User: How can a small protein hold a site where a β-strand's backbone needs hydrogen-bond partners, aromatic side chains need cover, and charged groups lie close by? The target is a DUF4177 domain-containing protein from Cyanophyceae, and the binder is a 90-residue minibinder.

Target: MMQRFEYLTVYANAKGEYQTSTGIWRNMNHLGDLGWELISVVNDSSELVAFFKRSLPSDNQIIESDRS

Starting binder: SEIVVVSFIAIVEAEGLTEAERRRIAEREVRRRVEIAEMLSREGRIRAPGFAPGGTLDLSNPRVVRVVDSDGVPLVEYAYEYTAIRPRRR

A model of the two together, with the target as the first chain:
Amino acid sequence: MMQRFEYLTVYANAKGEYQTSTGIWRNMNHLGDLGWELISVVNDSSELVAFFKRSLPSDNQIIESDRS
Amino acid sequence: SEIVVVSFIAIVEAEGLTEAERRRIAEREVRRRVEIAEMLSREGRIRAPGFAPGGTLDLSNPRVVRVVDSDGVPLVEYAYEYTAIRPRRR
Repeated sequence: MMQRFEYLTVYANAKGEYQTSTGIWRNMNHLGDLGWELISVVNDSSELVAFFKRSLPSDNQIIESDRS
Repeated sequence: SEIVVVSFIAIVEAEGLTEAERRRIAEREVRRRVEIAEMLSREGRIRAPGFAPGGTLDLSNPRVVRVVDSDGVPLVEYAYEYTAIRPRRR
């Protein structure tokens, strides 16, 4: 059984938001809804950085219709 | 030693940008995010399964997937491969 990983790193804030690539702040729950699992939040100088991982989609509920 | 391959994702808003602009933003972001991951890993501040610092990020052929977040906002995920060699030491 081979684990496959995808990683997402984003700037974060204390309100539980992440910064999109265009600088807009959005709720981290949206990442959870897409299957991202938070593994760490660290301080990088004066910024918070959130690290997420995701198993390949076939293990989460959102990939049930991949058969055709 | 072993070869490990992981993906790093950049998420970019789909609207308001051309495809070329989104690609350029995604490449800039994923480079920065890999640099942060490498620094934190070397400092022992994170442990990311399957990730090893000192690898190579391949920007030439990302997997591109359009998604919609829970607010209905259309986004594009760019998945770039990162390949590293991890020493097999105990």

Reply: The structures here are modeled, so every effect on binding is a prediction and not a measurement. The binder's first strand pairs with the backbone of target Phe5 and Tyr7. Its helix lies across target Thr9, Tyr11 and Phe51, while polar side chains farther along the chain meet target Glu6, Arg26, His30 and Arg54. Each design mutates the binder and is compared with the baseline, the best design so far.

User: What does Arg33→Lys/Arg47→Leu/Ser70→Asp do?

Reply: Arg33 rests against target Thr9 and Tyr11 and hydrogen-bonds to Thr9's backbone. Arg47 grazes target Ile39, and Ser70 hydrogen-bonds to target His30 and Asp33. Predicted affinity decreases, so the baseline stays. No reliable bound arrangement emerges. Repulsion between binder Asp70 and target Asp33 is plausible, but the mutations' effects cannot be separated.

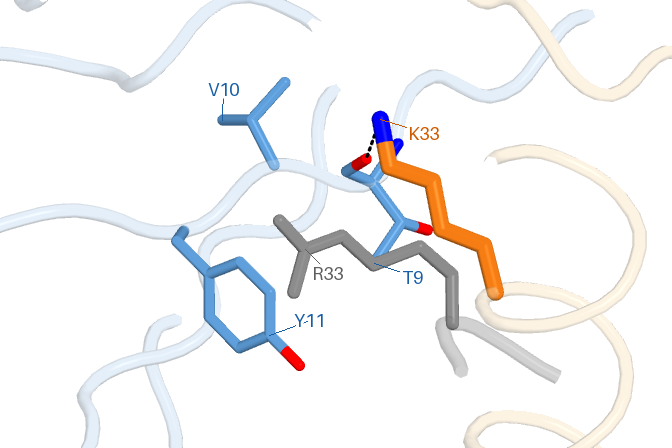
Arg33→Lys is shown with the old side chain gray, the new one orange, and target Thr9, Val10 and Tyr11 blue. In every panel, a dashed line is a polar contact in that particular model; only those that persist from model to model count as bonds in the text.

User: What about Leu17→Gly?

Reply: This loop leucine only brushes target Thr22. Predicted affinity is about unchanged, and the baseline stands. Glycine makes no lasting contact, and binder Ile25 loses touch with target Ser21, suggesting that neither contact contributes much.

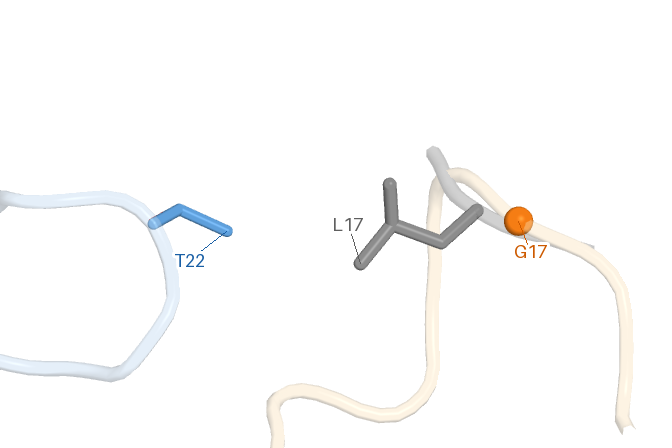
Leu17→Gly is shown beside target Thr22.

User: And Ile9→Lys?

Reply: Ile9, on the pairing strand, lies against target Glu6 and Trp36 and bonds backbone to backbone with target Tyr7. The mutation is predicted to impair binding and is dropped. The binder's placement becomes uncertain. Lysine might seem a partner for the glutamate, but burying a charge beside tryptophan probably costs more than it returns.

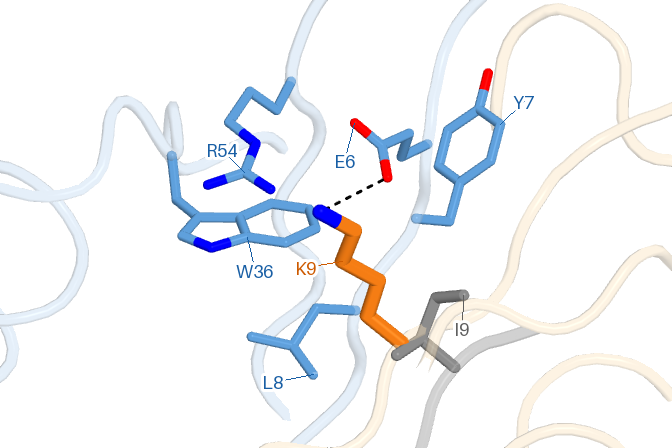
Ile9→Lys appears with target Glu6, Tyr7, Leu8, Trp36 and Arg54.

User: How does Ser7→Asn/Arg32→Leu/Phe51→Leu fare?

Reply: Ser7 pairs with the backbone of target Phe5 and Tyr7 and touches Glu6. Arg32 hydrogen-bonds to target Tyr11 and forms a salt bridge with Asp44, while the binder's Phe51 touches target Tyr7. Predicted binding holds level, leaving the baseline in place. Asn7 keeps the pairing and adds a hydrogen bond to target Glu6, but neither leucine holds a contact. Gains may offset losses, or all may be minor.

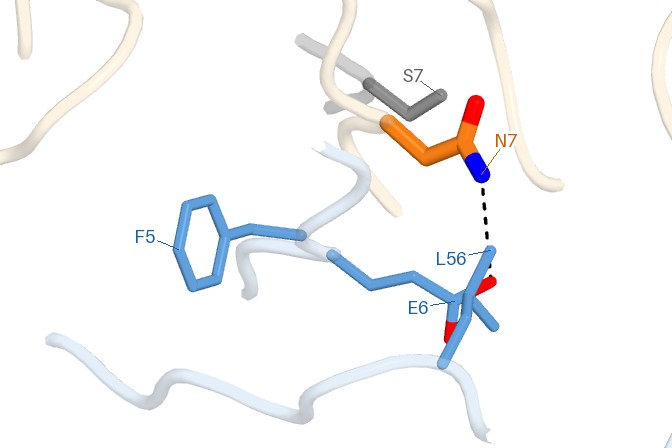
Ser7→Asn is shown with target Phe5, Glu6 and Leu56.

User: What happens with Ala37→Gly/Arg63→Gln/Asp69→Asn?

Reply: Ala37 touches target Phe51 from the helix. Arg63 forms a salt bridge with target Glu6, and Asp69 forms one with target Arg26 while touching His30. Together the mutations decrease predicted affinity, and none is kept. Without a dependable model of the complex, the cause is open: neutral amides cannot make salt bridges, and glycine may loosen the helix.

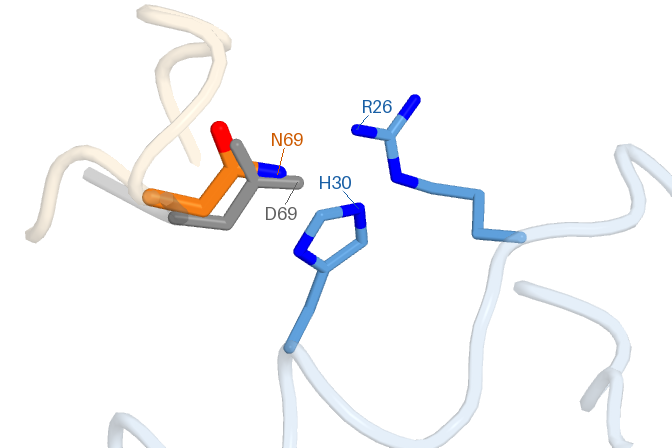
Asp69→Asn, laid onto the earlier design's pose, appears with target Arg26 and His30.

User: What does Ile9→Val do?

Reply: Ile9 sits against target Glu6 and Trp36, its backbone paired with Tyr7. Predicted affinity increases, and this design becomes the baseline. Valine makes the same contacts, so they do not explain the gain. It may simply fit more easily, being one carbon smaller but still nonpolar and β-branched, a shape that suits strands.

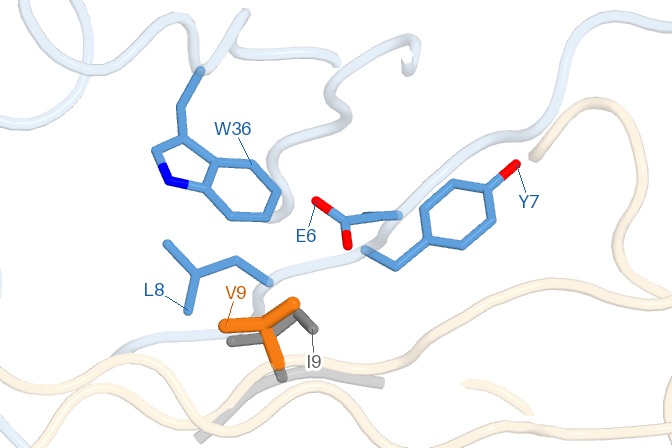
Ile9→Val is shown with target Glu6, Tyr7, Leu8 and Trp36.

User: And Val9→Arg/Leu40→Val/Arg45→Tyr?

Reply: Val9 contacts target Glu6, Tyr7 and Trp36, Leu40 covers target Val42 and Phe51, and Arg45 hydrogen-bonds to the backbone of target Asn43. Predicted affinity decreases sharply, so the baseline is retained. No trustworthy pose is found. Arginine at position 9 may pose the same problem as lysine, though shortening Leu40 or replacing Arg45 could also contribute.

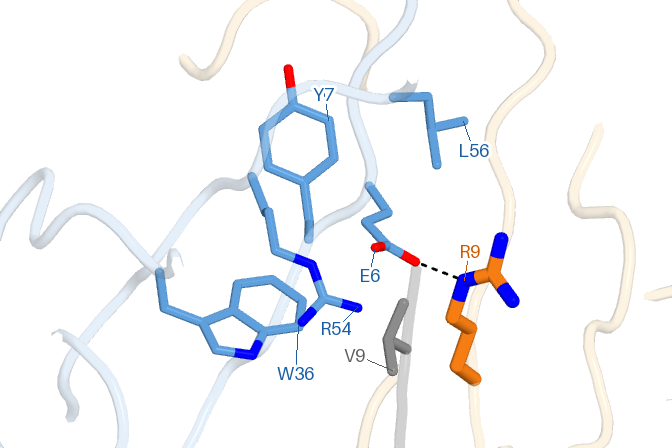
Val9→Arg appears with target Glu6, Tyr7, Trp36, Arg54 and Leu56.

User: What about Arg33→Ala?

Reply: Arg33 reaches from the helix to target Thr9 and Tyr11, bonding to Thr9's backbone. This mutation is predicted to improve binding greatly and joins Val9 in the baseline. Alanine retains only the side-on contact with Thr9. Elsewhere, binder Ile11 reaches target Trp36 and gives up its backbone bonding to Ser21, while binder Glu13 leaves target Ile24 and gains hydrogen bonds to Ser21 and Thr22. A small side chain probably lets the surfaces settle together, outweighing the lost hydrogen bond.

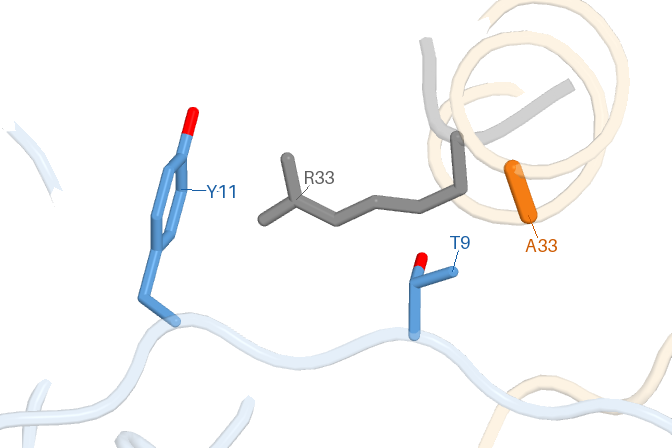
Arg33→Ala is shown beside target Thr9 and Tyr11.

User: How does Phe8→Tyr/Ile11→Gln/Ala33→Leu compare?

Reply: Phe8 touches target Tyr7, Ile11 meets target Leu8 and Trp36, and Ala33 touches target Thr9. There is a large decrease in predicted affinity, and the design is set aside. Tyr8 and Leu33 keep their partners, but Gln11 only skims a largely nonpolar patch. An amide there may be poorly satisfied, and leucine may restore crowding at position 33, though neither effect is isolated.

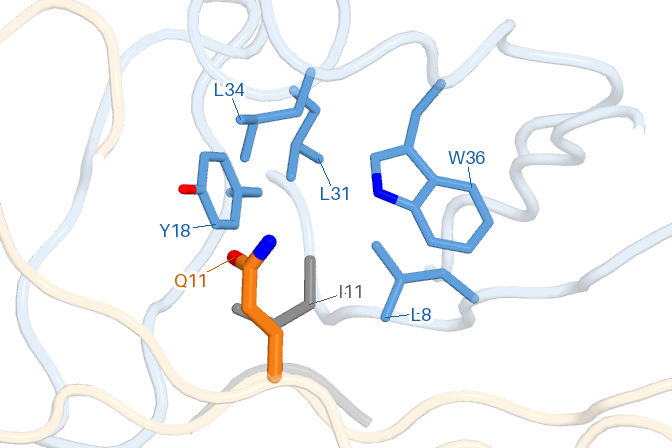
Ile11→Gln appears among target Leu8, Tyr18, Leu31, Leu34 and Trp36.

User: And Ile11→Leu alone?

Reply: Ile11 nestles against target Leu8 and Trp36. Predicted affinity stays much the same, as does the baseline. Leucine touches the patch only lightly, and binder Ser70 gains contact with target Asp33. Nonpolar character may matter more at position 11 than exact shape.

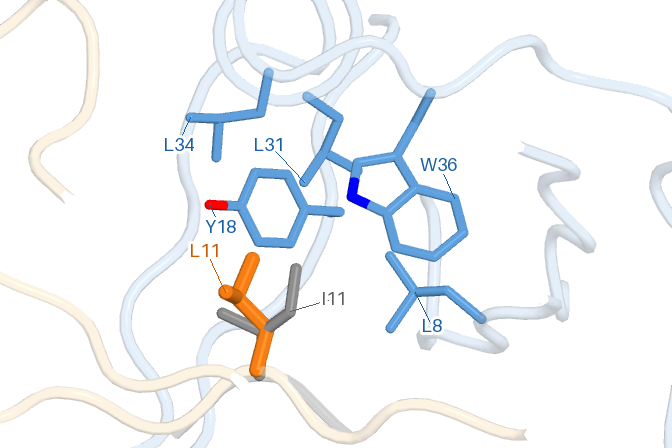
Ile11→Leu is shown with target Leu8, Tyr18, Leu31, Leu34 and Trp36.

User: What comes of Ser7→Asp/Glu13→Asp/Val73→Phe?

Reply: Besides pairing with the target strand, Ser7 hydrogen-bonds to target Arg4 in this baseline. Glu13 bonds to target Thr20, Ser21 and Thr22, and Val73 touches target Arg26. The predicted effect is neutral, so nothing carries forward. Asp7 forms a salt bridge with target Arg4 but sits near the like charge of Glu6, which may cancel the benefit. Asp13 still bonds to target Ser21 and Thr22, and Phe73 still meets target Arg26.

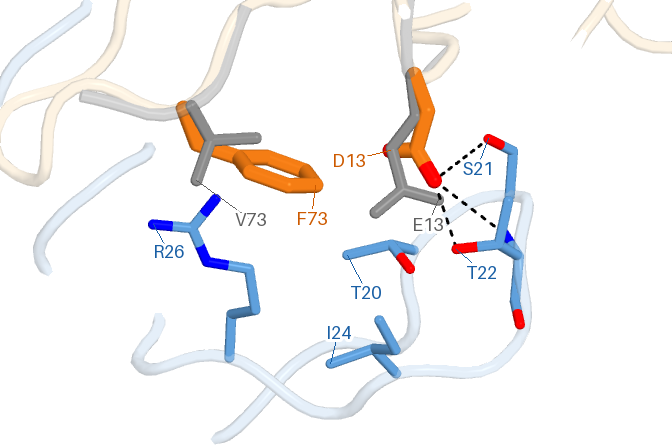
Glu13→Asp/Val73→Phe appears with target Thr20, Ser21, Thr22, Ile24 and Arg26.

User: What about Met39→Arg/Ala48→Leu/Val65→Arg?

Reply: Met39 and Val65 have no consistent target partner, while Ala48, in a loop, touches target Tyr7. The combination increases predicted affinity and becomes the baseline. Arg39 forms a salt bridge from the helix to target Asp44, and Leu48 spans target Tyr7 and Phe51. That phenylalanine also gains contact with binder Leu40 as its contact with Ala37 fades. Better aromatic cover and the new charge pair could both help. Arg65 lies near the like-charged target Arg54 and may merely be tolerated.

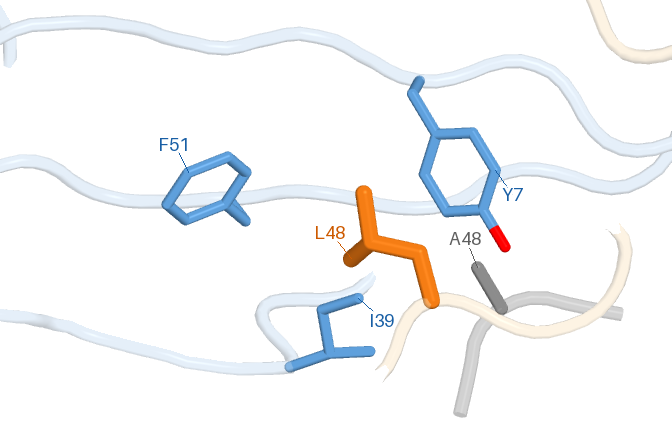
Ala48→Leu is shown with target Tyr7, Ile39 and Phe51.

User: What does Ser7→Ala do?

Reply: Ser7 pairs with target Phe5 and Tyr7 and leans on Glu6. Predicted binding is essentially unaffected, and serine stays. Alanine preserves these contacts. As with asparagine and aspartate, the backbone seems to do the work here.

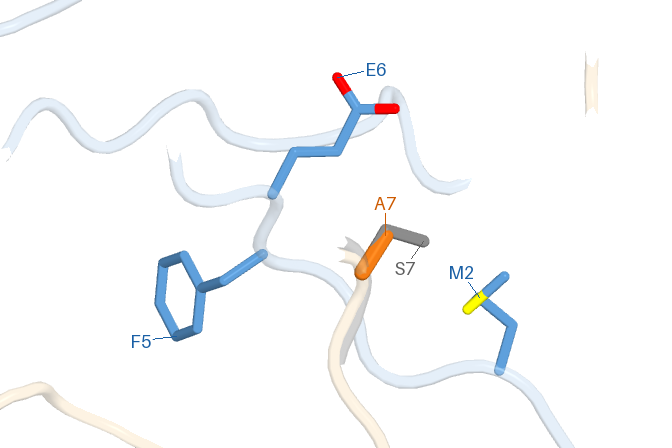
Ser7→Ala appears with target Met2, Phe5 and Glu6.

User: And Asp71→Thr?

Reply: From a loop, Asp71 touches and hydrogen-bonds to target His30. No clear change in predicted affinity follows, so the baseline holds. Threonine keeps the contact without the bond, and binder Val12 regains contact with target Ser21. The bond may be worth little because water competes for it.

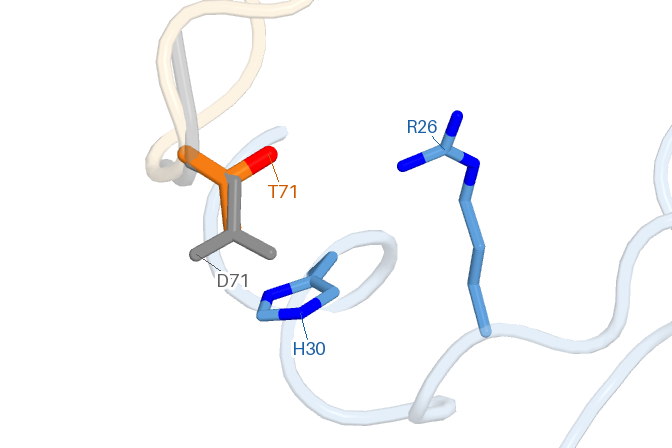
Asp71→Thr is shown beside target Arg26 and His30.

User: How does Val12→Met fare?

Reply: Val12, on the first strand, just grazes target Ser21. The design is predicted to bind about as well as the baseline and is not adopted. Methionine lies against target Ser21 and Thr22, while binder Ile11 and Glu13 gain hydrogen bonds to target Ser21 and Thr20, respectively. Extra contacts along this loop apparently add little.

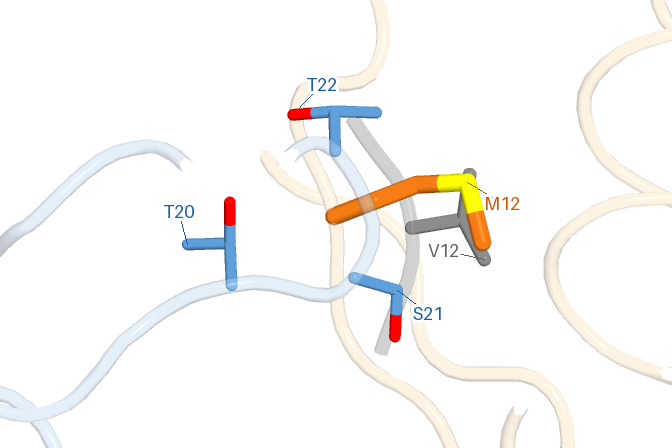
Val12→Met appears with target Thr20, Ser21 and Thr22.

User: What happens with Val6→Glu?

Reply: Val6, on the pairing strand, rests against target Tyr7. Glutamate is predicted to impair binding, so valine remains. Glu6 touches target Phe5 and Tyr7 and even hydrogen-bonds to Phe5's backbone. Stripping water from a carboxylate beside aromatic rings probably costs more than that bond repays.

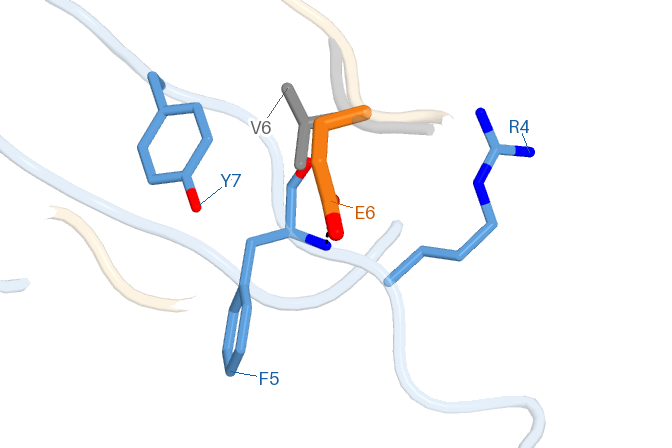
Val6→Glu is shown with target Arg4, Phe5 and Tyr7.

User: What about Glu29→Lys?

Reply: Glu29 touches target Ser21 from the helix. Reversing the charge leaves predicted affinity roughly level and the baseline unchanged. Lysine scarcely reaches that serine, and binder Arg32 loses its contact with target Tyr11. With a neutral partner, the sign of the charge probably matters little.

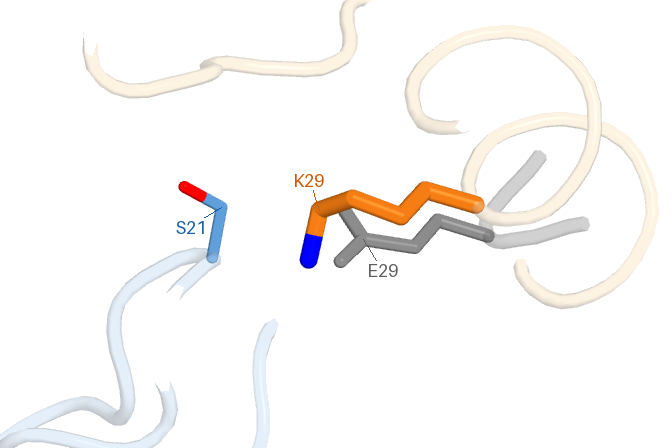
Glu29→Lys appears beside target Ser21.

User: And Val9→His/Ala37→Leu/Glu77→Tyr?

Reply: Val9 contacts target Glu6, Tyr7 and Trp36, Ala37 brushes target Phe51, and Glu77 forms a salt bridge with target Arg54. The design is predicted to impair binding severely and is discarded. His9 keeps valine's contacts, Leu37 presses on target Phe51, and Tyr77 trades the salt bridge for contact with target Leu34 and Trp36. Crowding, polarity at position 9 or the lost charge pair could each be responsible.

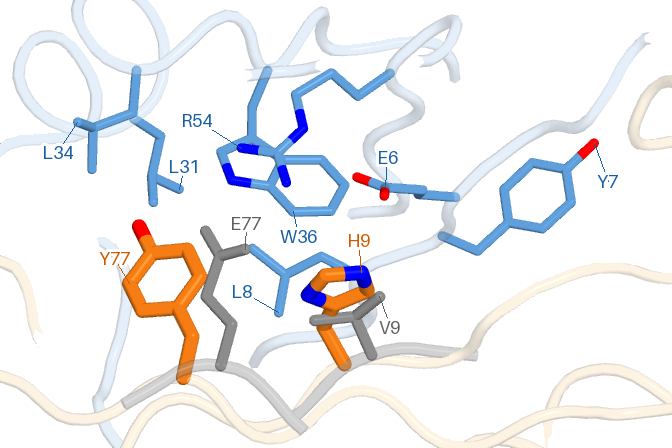
Val9→His/Glu77→Tyr is shown with target Glu6, Tyr7, Leu8, Leu31, Leu34, Trp36 and Arg54.

User: What does Glu29→Arg do?

Reply: Glu29 lies against target Ser21. Predicted affinity is about the same, and glutamate stays. Arginine keeps that contact and hydrogen-bonds to the backbone of target Thr20, while binder Arg32 loses contact with target Tyr11. Taken with lysine, this suggests a position that accepts either charge.

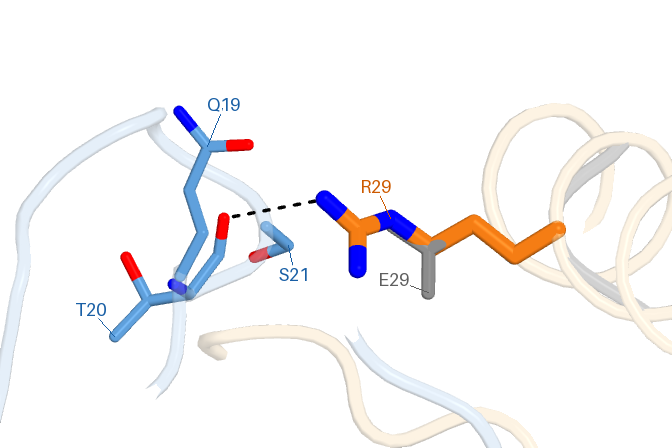
Glu29→Arg appears with target Gln19, Thr20 and Ser21.

User: Which design is best overall?

Reply: The one carrying Ile9→Val/Arg33→Ala/Met39→Arg/Ala48→Leu/Val65→Arg. It is predicted to bind far better than the starting binder, and its interface is modeled with confidence.

Its sequence: SEIVVVSFVAIVEAEGLTEAERRRIAEREVRRAVEIAERLSREGRIRLPGFAPGGTLDLSNPRVRRVVDSDGVPLVEYAYEYTAIRPRRR

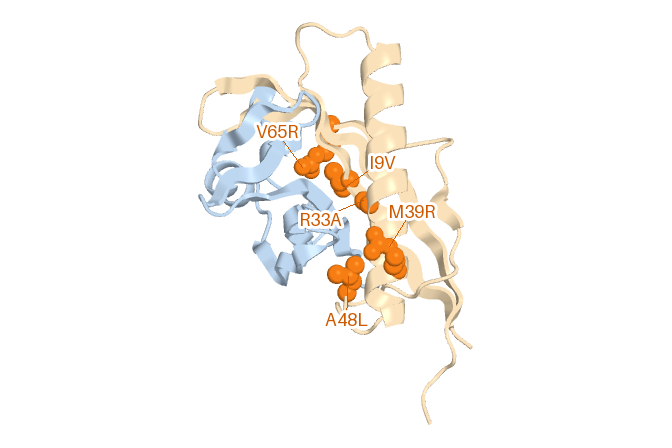
The whole complex is shown with the target pale blue, the binder pale orange, and side chains that differ from the start as orange spheres.

User: What does this target want from a binder?

Reply: The predictions favor a strand that pairs with target Phe5 and Tyr7 through the backbone of binder positions 7 and 9, surrounded by nonpolar side chains. Binder Val6 and Phe8 cover target Tyr7, a compact valine at position 9 meets target Trp36, and isoleucine or leucine at position 11 faces target Leu8.

On the helix, they favor alanine at position 33, opposite target Thr9. The best design also covers target Phe51 with Leu40, Ile46 and Leu48, and pairs Arg39, Arg63 and Glu77 with target Asp44, Glu6 and Arg54, respectively, although none of these is tested alone. Binder positions 7, 12, 17, 29 and 71 tolerate the side chains tried.

The predictions disfavor glutamate at position 6, lysine at position 9 and arginine at position 33. Combined mutations also suggest, less certainly, avoiding other large polar residues at 9, a polar residue at 11 and bulk at 33. Across this site, a comfortable nonpolar fit beside the paired strand appears to matter more than added hydrogen bonds.